Reshaping a nanobody against an integrase catalytic domain

The surface this nanobody covers is mostly helical, with a stretch of strand alongside, and mixes charged side chains with hydrophobic ones. It belongs to an integrase catalytic domain-containing protein from Lactobacillales. Every structure and change in binding described here is a computed prediction, unconfirmed by measurement.

Target sequence: MIHRDFFAPMPNMKWHTDITEFHLNGEKLYLSPILDGCGGDIVSYSISRHPDMDLVMTMLDKAFVKETALNNCTFHTDQGCQYQSPQYQRALKLQGITQSMSRKGNSMDDDLMENFFGLLKTEMFYDQEYKYHSLQELTQAIKEYIEYYNEERIKSRLKGLTPKEYRNQASINPVF

Starting nanobody: EVQLVESGGGLVQAGGSLRLSCVASGIISDDAYLAWYRQPPGNERDWVATIIGDLLRYADSVKGRFTVSRDNAKNTLYLQMNSLEPEDTATYYCWDDDRWIWGQGTLVTVSS

Computed backbone of the complex, before any changes:
């Protein structure tokens, strides 16, 4: 696996997505985000009680309205059935996006997204489930965390910048 | 607290048309992800159409017959339904994905 395939010198060159599950009081909630490989910012996301095509398509609709010129973008996923659907693949093709799916058993292609899910759950969910009295409250907390993560959370890897600040800087001065 | 209120449902003969409205009690931004869903009697809620910015997307079962639109000055989402068929009978709901809220629904009954 080539290490540079996970990271990109500019925004909108490498995107990653996966779905993660939250268990709260016998109910389930699903989060599907897009992570940009440049600075690790979350480009878009969707949250639903159902891990279906609506979850993924909502995420894509939000991303495609906000981001243009994606013909040099490679979009990495696992081999989940949502990503193999003709509907998903057509949506990517219309944007000029190259689809990439991780090889069976190769988790290194998904490390960036797994690290984000781990960070999110450690910081706002694990051992804190008692704070959330409904899926609505959990959904709101996830939305607030992602905003914090993009706009306020500083990372040493980003030289003290937030993911959003790093993305904006790299758009002007690509990091090679 | 923003609320969504649907209206315009009713009884209509097959081949007819209806226009549904969904009025929000707060501002709808141009970037708002808004959608129509429907729940046929005894079935689960199914996605119908989405509007976000200039993007319009439709379920295959309604393409060419239904048109989603909005009037931001009135904070209103619309669904124009033409060439209605009995299988279009359902309670129609509007959905705001950014706020994660549903409207209360409006019933559409299409008779043969």
């Amino acid at each position: 696996m080539i290490h540079r395939d996970f990271f990109a010198p500019m925004p909108n060159m490498k995107w990653h997505t996966d779905i993660t599950e939250f268990h709260l009081n016998g109910e389930k909630l699903y989060l599907s985000p897009i992570l940009d490989g440049c600075g690790g910012d979350i480009v878009s996301y969707s949250i639903s009680r159902h891990p279906d095509m609506d979850l993924v398509m909502t995420m894509l609709d939000k991303a495609f309205v906000k981001e243009t010129a994606l013909n040099n973008c490679t979009f990495h996923t696992d081999q989940g059935c949502q990503y193999q659907s003709p509907q998903y693949q057509r949506a990517l093709k219309l944007q000029g996006i190259t689809q990439s799916m991780s090889r069976k058993g190769n988790s290194m292609d998904d490390d960036l997204m797994e690290n984000f899910f781990g960070l999110l759950k450690t910081e706002m969910f694990y051992d804190q489930e008692y704070k959330y009295h409904s899926l609505q409250e959990l959904t709101q907390a996830i939305k607030e965390y992602i905003e914090y993560y993009n706009e306020e959370r500083i990372k040493s890897r980003l030289k003290g910048l937030t993911p959003k600040e790093y993305r904006n800087q790299a758009s002007i001065n690509p990091v090679f | 607290e923003v609320q969504l209120v649907e209206s315009g449902g009713g009884l209509v003969q097959a081949g007819g048309s209806l226009r549904l409205s969904c009025v929000a009690s707060g501002i709808i931004s141009d970037d708002a992800y808004l959608a129509w869903y429907r729940q046929p009697p005894g079935n689960e809620r199914d996605w119908v159409a989405t509007i976000i910015g200039d993007l319009l997307r439709y379920a295959d079962s309604v393409k060419g017959r239904f048109t989603v639109s909005r009037d931001n000055a009135k904070n209103t989402l619309y669904l124009q339904m033409n060439s209605l068929e009995p299988e279009d009978t359902a309670t129609y709901y509007c959905w705001d994905d950014d706020r994660w809220i549903w409207g209360q629904g409006t019933l559409v009954t299409v008779s043969s």

Numbering runs sequentially along each chain, not by an antibody scheme. The binder's CDR1 and CDR2 loops face the target helix bearing M57, T58, D61, K62 and V65, while CDR3 reaches target K62, I47 and a second helix bearing Q136 and K143. Each round makes one or more swaps in the template, the best binder so far.

Round 1. Binder Y33, in CDR1, hydrogen-bonds to target T58 and D61 and rests against both and K62. Say we put Y33L into the binder: gain, loss, or no real change? Prediction: no real change. Leucine keeps contact with T58 and K62, and the binder's framework Y37 now touches and hydrogen-bonds to target D54, perhaps offsetting the lost bonds. The template stays.

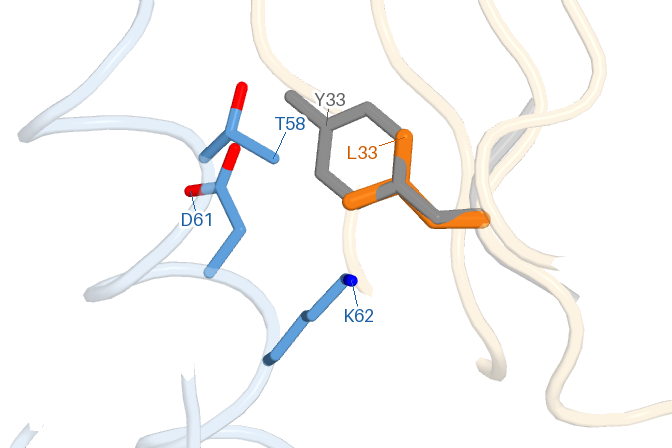
Y33L beside target T58, D61 and K62, with the old side chain gray, the new one orange and target residues blue. The close-ups each come from a single predicted structure, whose polar contacts are dashed; a bond that most other predictions lack is treated as absent in the text.

Round 2. Binder I52, in CDR2, lies against target K62 and V65. Should we expect I52W to leave binding intact, or change it? Prediction: change it, for the worse. Tryptophan also reaches target K66, and binder W47 and T50 meet D61. However, binder Y33 loses its bond to T58, L55 leaves D61, and R57 leaves target M57. The bulky ring seems to shift the binder at its neighbors' expense, and it is dropped.

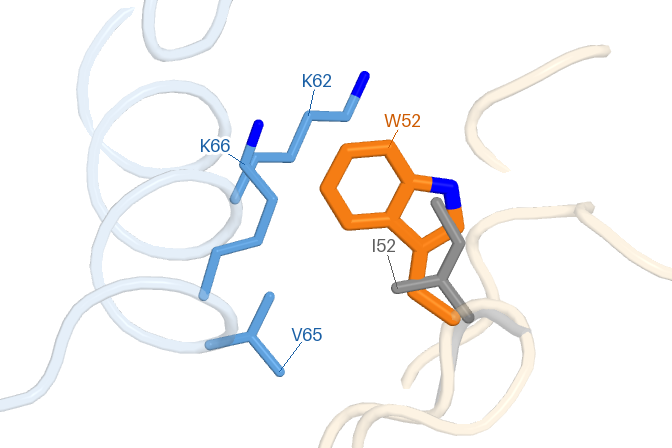
I52W with target K62, V65 and K66, the old binder laid onto the new pose.

Round 3. Binder Y33 still meets target T58, D61 and K62. Would binding be better or worse after Y33R? Prediction: far worse. No reliable binding arrangement emerges. Arginine might pair with D61, but it would also bring positive charge close to K62, a possible source of the trouble.

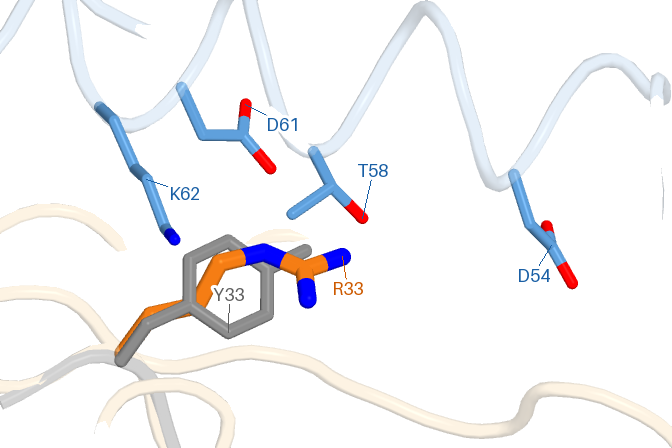
Y33R laid onto the earlier pose, with target D54, T58, D61 and K62.

Round 4. Suppose Y33K/I52E were present, replacing the binder's tyrosine on target T58, D61 and K62 and its isoleucine on K62 and V65. Would this be a poorer binder? Prediction: yes, much poorer. The complex has no dependable placement. Burying two new charges may be costly, though neither swap can be blamed separately.

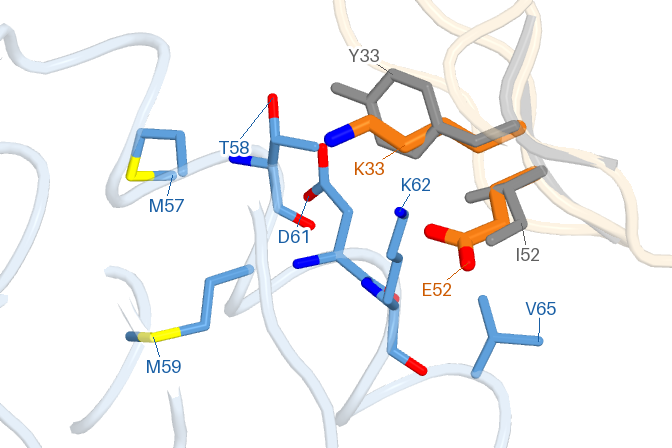
Y33K/I52E laid onto the earlier pose, with target M57, T58, M59, D61, K62 and V65.

Round 5. Binder D97, in CDR3, forms a salt bridge with target K62 and a backbone hydrogen bond with K143. Does D97Q reduce binding? Prediction: yes, sharply. The binder's position becomes uncertain. Glutamine is longer and neutral, so the missing charge pair is a likely cause.

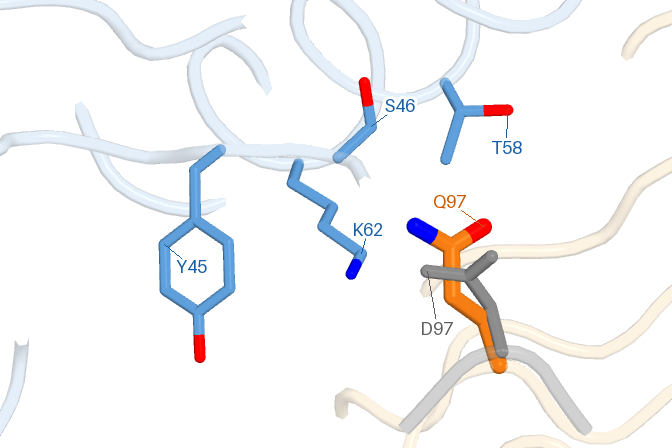
D97Q laid onto the earlier pose, with target Y45, S46, T58 and K62.

Round 6. Say we introduce Y33S, exchanging the binder's ring on target T58, D61 and K62 for a small hydroxyl side chain. Gain, loss, or no real change? Prediction: a large loss. No convincing complex forms in the model. Serine is probably too short to cover the surface that tyrosine and leucine reach.

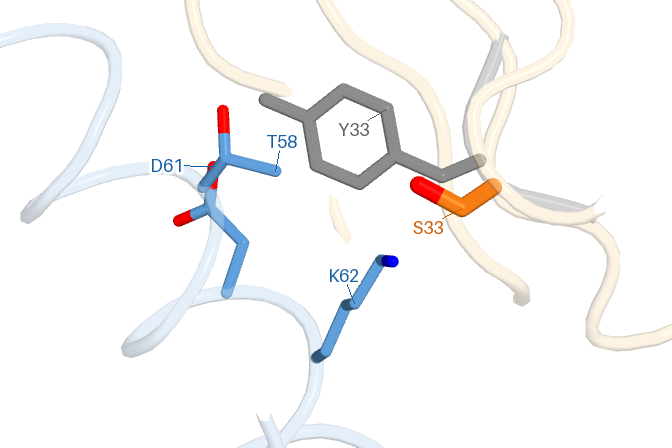
Y33S beside target T58, D61 and K62.

Round 7. Binder D98, in CDR3, makes a backbone hydrogen bond with target K143. Should D98A leave binding intact, or change it? Prediction: change it, much for the worse. The docking is no longer trustworthy. Alanine could keep a backbone bond, so that contact does not explain the result; aspartate may shape the loop or attract the nearby lysines.

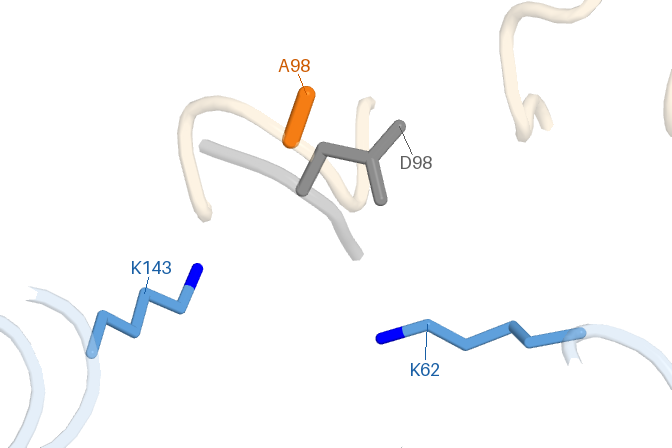
D98A near target K62 and K143.

Round 8. Binder I52 sits on target K62 and V65. Would binding be better or worse after I52V? Prediction: neither, it should be similar. Valine keeps V65 and trades K62 for D61, suggesting that a slightly smaller branched hydrophobe serves equally well. The template retains isoleucine.

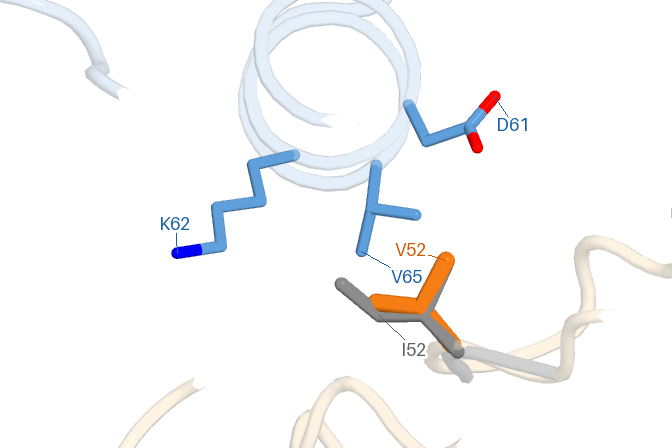
I52V with target D61, K62 and V65.

Round 9. Suppose Y33F were present, removing only the hydroxyl from the binder residue that bonds to target T58 and D61. Would this be a poorer binder? Prediction: yes, far poorer. No well-defined complex results. Lost hydrogen bonds cannot be the whole reason, since leucine lacks them too. Perhaps a rigid ring fits here only with its hydroxyl, while leucine can adjust.

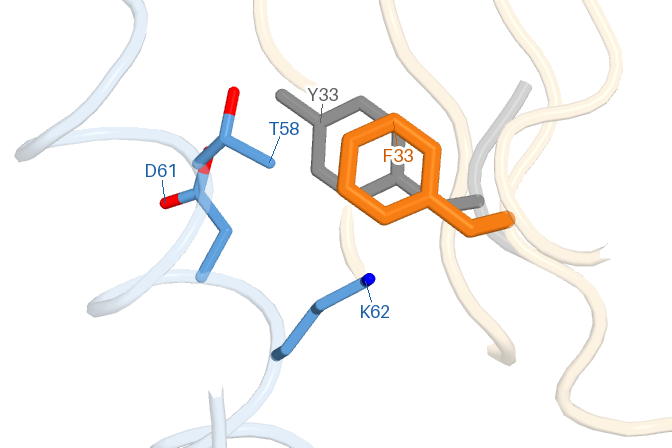
Y33F beside target T58, D61 and K62.

Round 10. Binder D98 has its backbone bond with target K143. Does D98Q reduce binding? Prediction: yes, greatly. The binder finds no secure position. A polar replacement fares as poorly as alanine, hinting that aspartate's charge or particular shape matters.

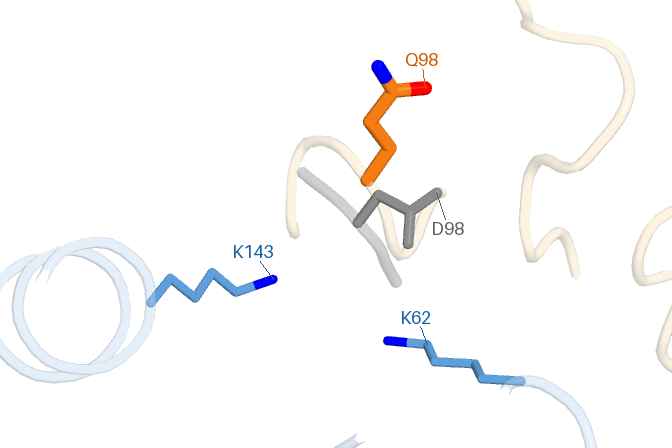
D98Q laid onto the earlier pose, with target K62 and K143.

Round 11. Binder Y33 meets target T58, D61 and K62, while R99, in CDR3, only grazes Q136 and K143. Say we introduce Y33L/R99K: gain, loss, or no real change? Prediction: a gain. Binder K99 makes a backbone hydrogen bond with target Q136, L33 rests on T58 and K62, Y37 again engages D54, and I52 adds D61. Because Y33L alone was neutral, R99K appears to supply the benefit, alone or with leucine, perhaps by letting CDR3 settle closer. Both swaps enter the template.

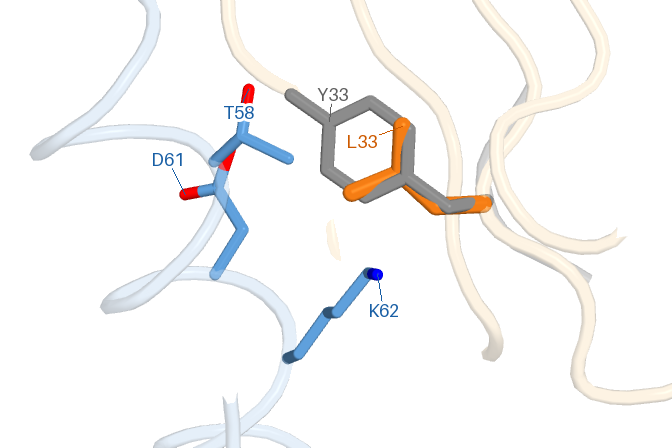
The Y33L swap with target T58, D61 and K62.

Round 12. In CDR2, binder I52 now touches target D61, K62 and V65, and L55 touches D61 and V65. Should we expect I52G/L55M to leave binding intact, or change it? Prediction: change it, heavily for the worse. The modelled fit becomes unreliable. Glycine may leave a hollow and loosen the loop, but methionine's share is unknown.

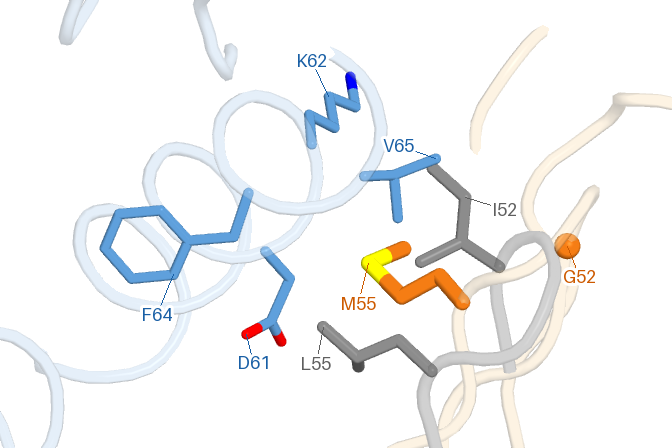
I52G/L55M with target D61, K62, F64 and V65.

Round 13. Binder K99 has its backbone bond with target Q136. Binder W100 nestles among target L29, I47, R49, L135, Q136 and T139 and hydrogen-bonds to the I47 backbone. Would binding be better or worse after K99H/W100L? Prediction: far worse. No credible arrangement remains. Leucine lacks tryptophan's broad face and ring NH, a plausible cause, although histidine may contribute.

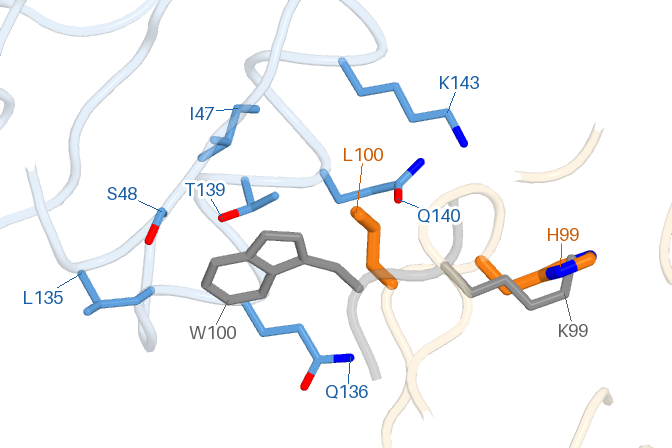
K99H/W100L with target I47, S48, L135, Q136, T139, Q140 and K143.

Round 14. Binder D97 still pairs with target K62 and bonds through backbone to K143. Suppose D97N were present: would this be a poorer binder? Prediction: yes, by a wide margin. The binder cannot be placed with confidence. Asparagine nearly matches aspartate in size, which strengthens the case for charge.

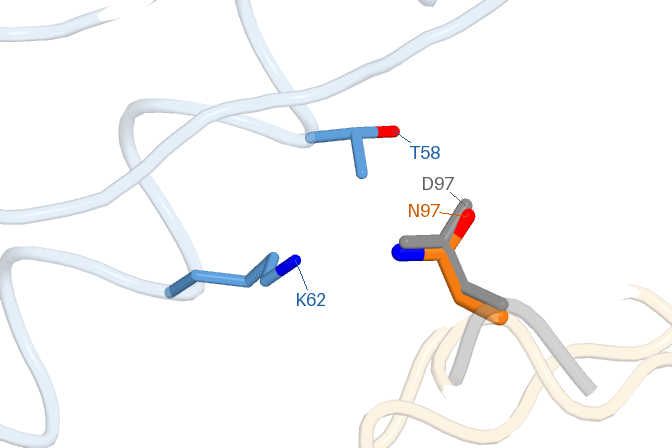
D97N near target T58 and K62.

Round 15. Binder L33 leans on target T58 and K62, and L55 on D61 and V65. Does L33V/L55T reduce binding? Prediction: yes, severely. How the partners meet is left unresolved. Both replacements are shorter and may lose touch with the helix, but their effects cannot be separated.

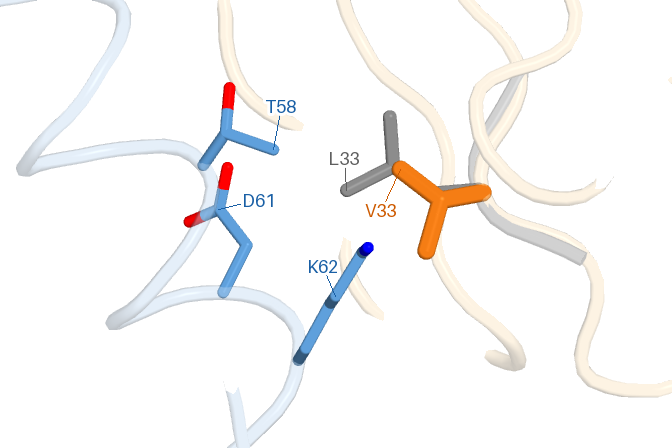
L33V laid onto the earlier pose, with target T58, D61 and K62.

Round 16. Say we introduce D97I at the binder's salt bridge with target K62 and backbone bond with K143. Gain, loss, or no real change? Prediction: a large loss. Again no reliable complex appears. Like glutamine and asparagine, isoleucine cannot balance the lysine's charge, the simplest explanation for all three.

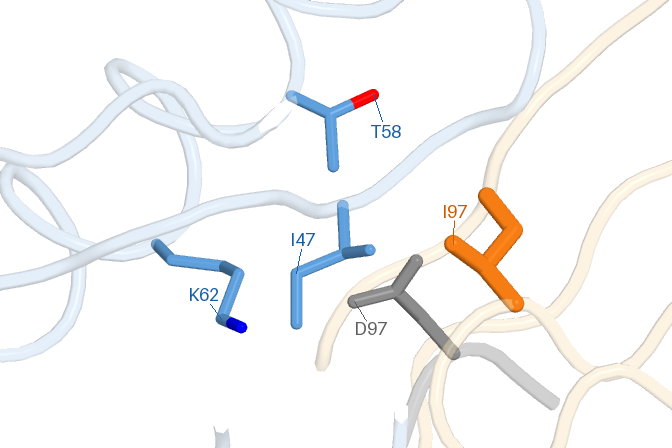
D97I near target I47, T58 and K62.

Round 17. Binder L55 lies against target D61 and V65. Should L55W leave binding intact, or change it? Prediction: change it, for the better. Tryptophan keeps both contacts, reaches target F64 and hydrogen-bonds to D61, though binder L33 slips off T58. This position seems to have room for a ring that covers hydrophobic surface while donating a bond to the acid. W55 joins the template.

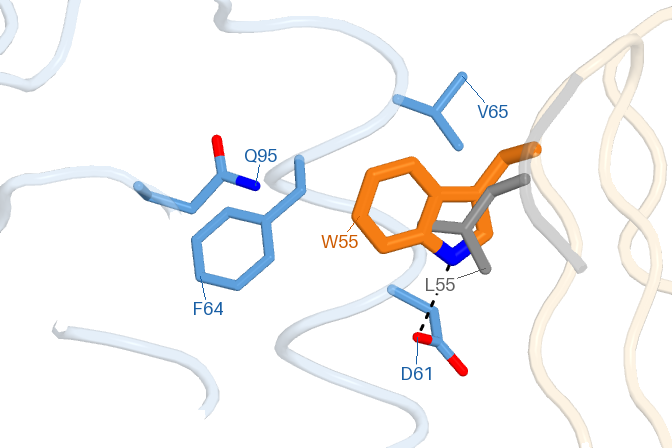
L55W with target D61, F64, V65 and Q95.

Round 18. Binder G53, in CDR2, has no lasting contact with the target. Would binding be better or worse after G53L? Prediction: better. Leucine settles on target V65, binder L33 regains T58 and W100 adds S48, while I52 gives up D61. Extra hydrophobic cover over V65 probably helps, and L53 is carried forward.

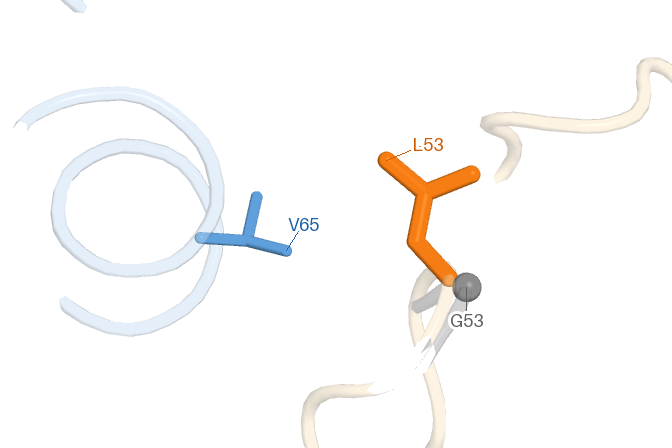
G53L beside target V65.

The best design overall carries Y33L/G53L/L55W/R99K. It is predicted to bind far better than the starting nanobody, with a confidently modelled interface.

Final nanobody: EVQLVESGGGLVQAGGSLRLSCVASGIISDDALLAWYRQPPGNERDWVATIILDWLRYADSVKGRFTVSRDNAKNTLYLQMNSLEPEDTATYYCWDDDKWIWGQGTLVTVSS

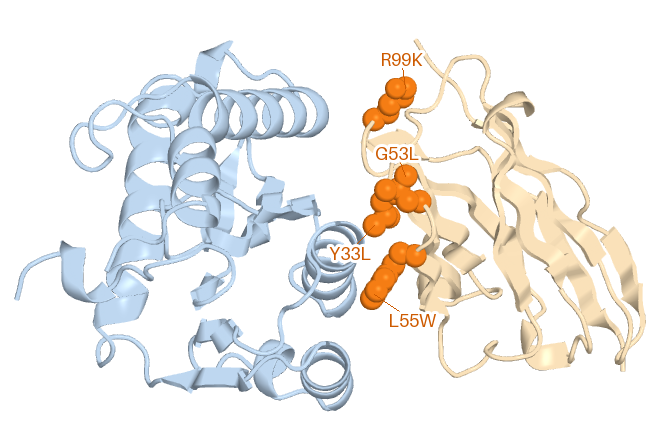
The final complex, with the target pale blue, the binder pale orange and the side chains that differ from the start as orange spheres.

What does this target want from a binder? The predictions favor hydrophobic cover over target F64 and V65: isoleucine or valine at binder position 52, leucine at 53 and tryptophan at 55. They favor polar partners for target D61, supplied by binder W55 and by a salt bridge from R57, which is never varied. Against target T58 and K62, binder position 33 accepts tyrosine or leucine, with leucine accompanied by contact between binder Y37 and target D54.

In CDR3, the predictions favor aspartate at 97 to pair with target K62, aspartate at 98 beside K143, and lysine at 99 near Q136, tested alongside L33. Binder W100 holds a broad patch around target I47 and T139, though it is only ever replaced as part of a pair.

The predictions argue against neutralizing either aspartate, putting arginine, serine or phenylalanine at binder position 33, or placing tryptophan at 52. They also disfavor the paired swaps that add charges at 33 and 52 or shrink hydrophobic contact residues.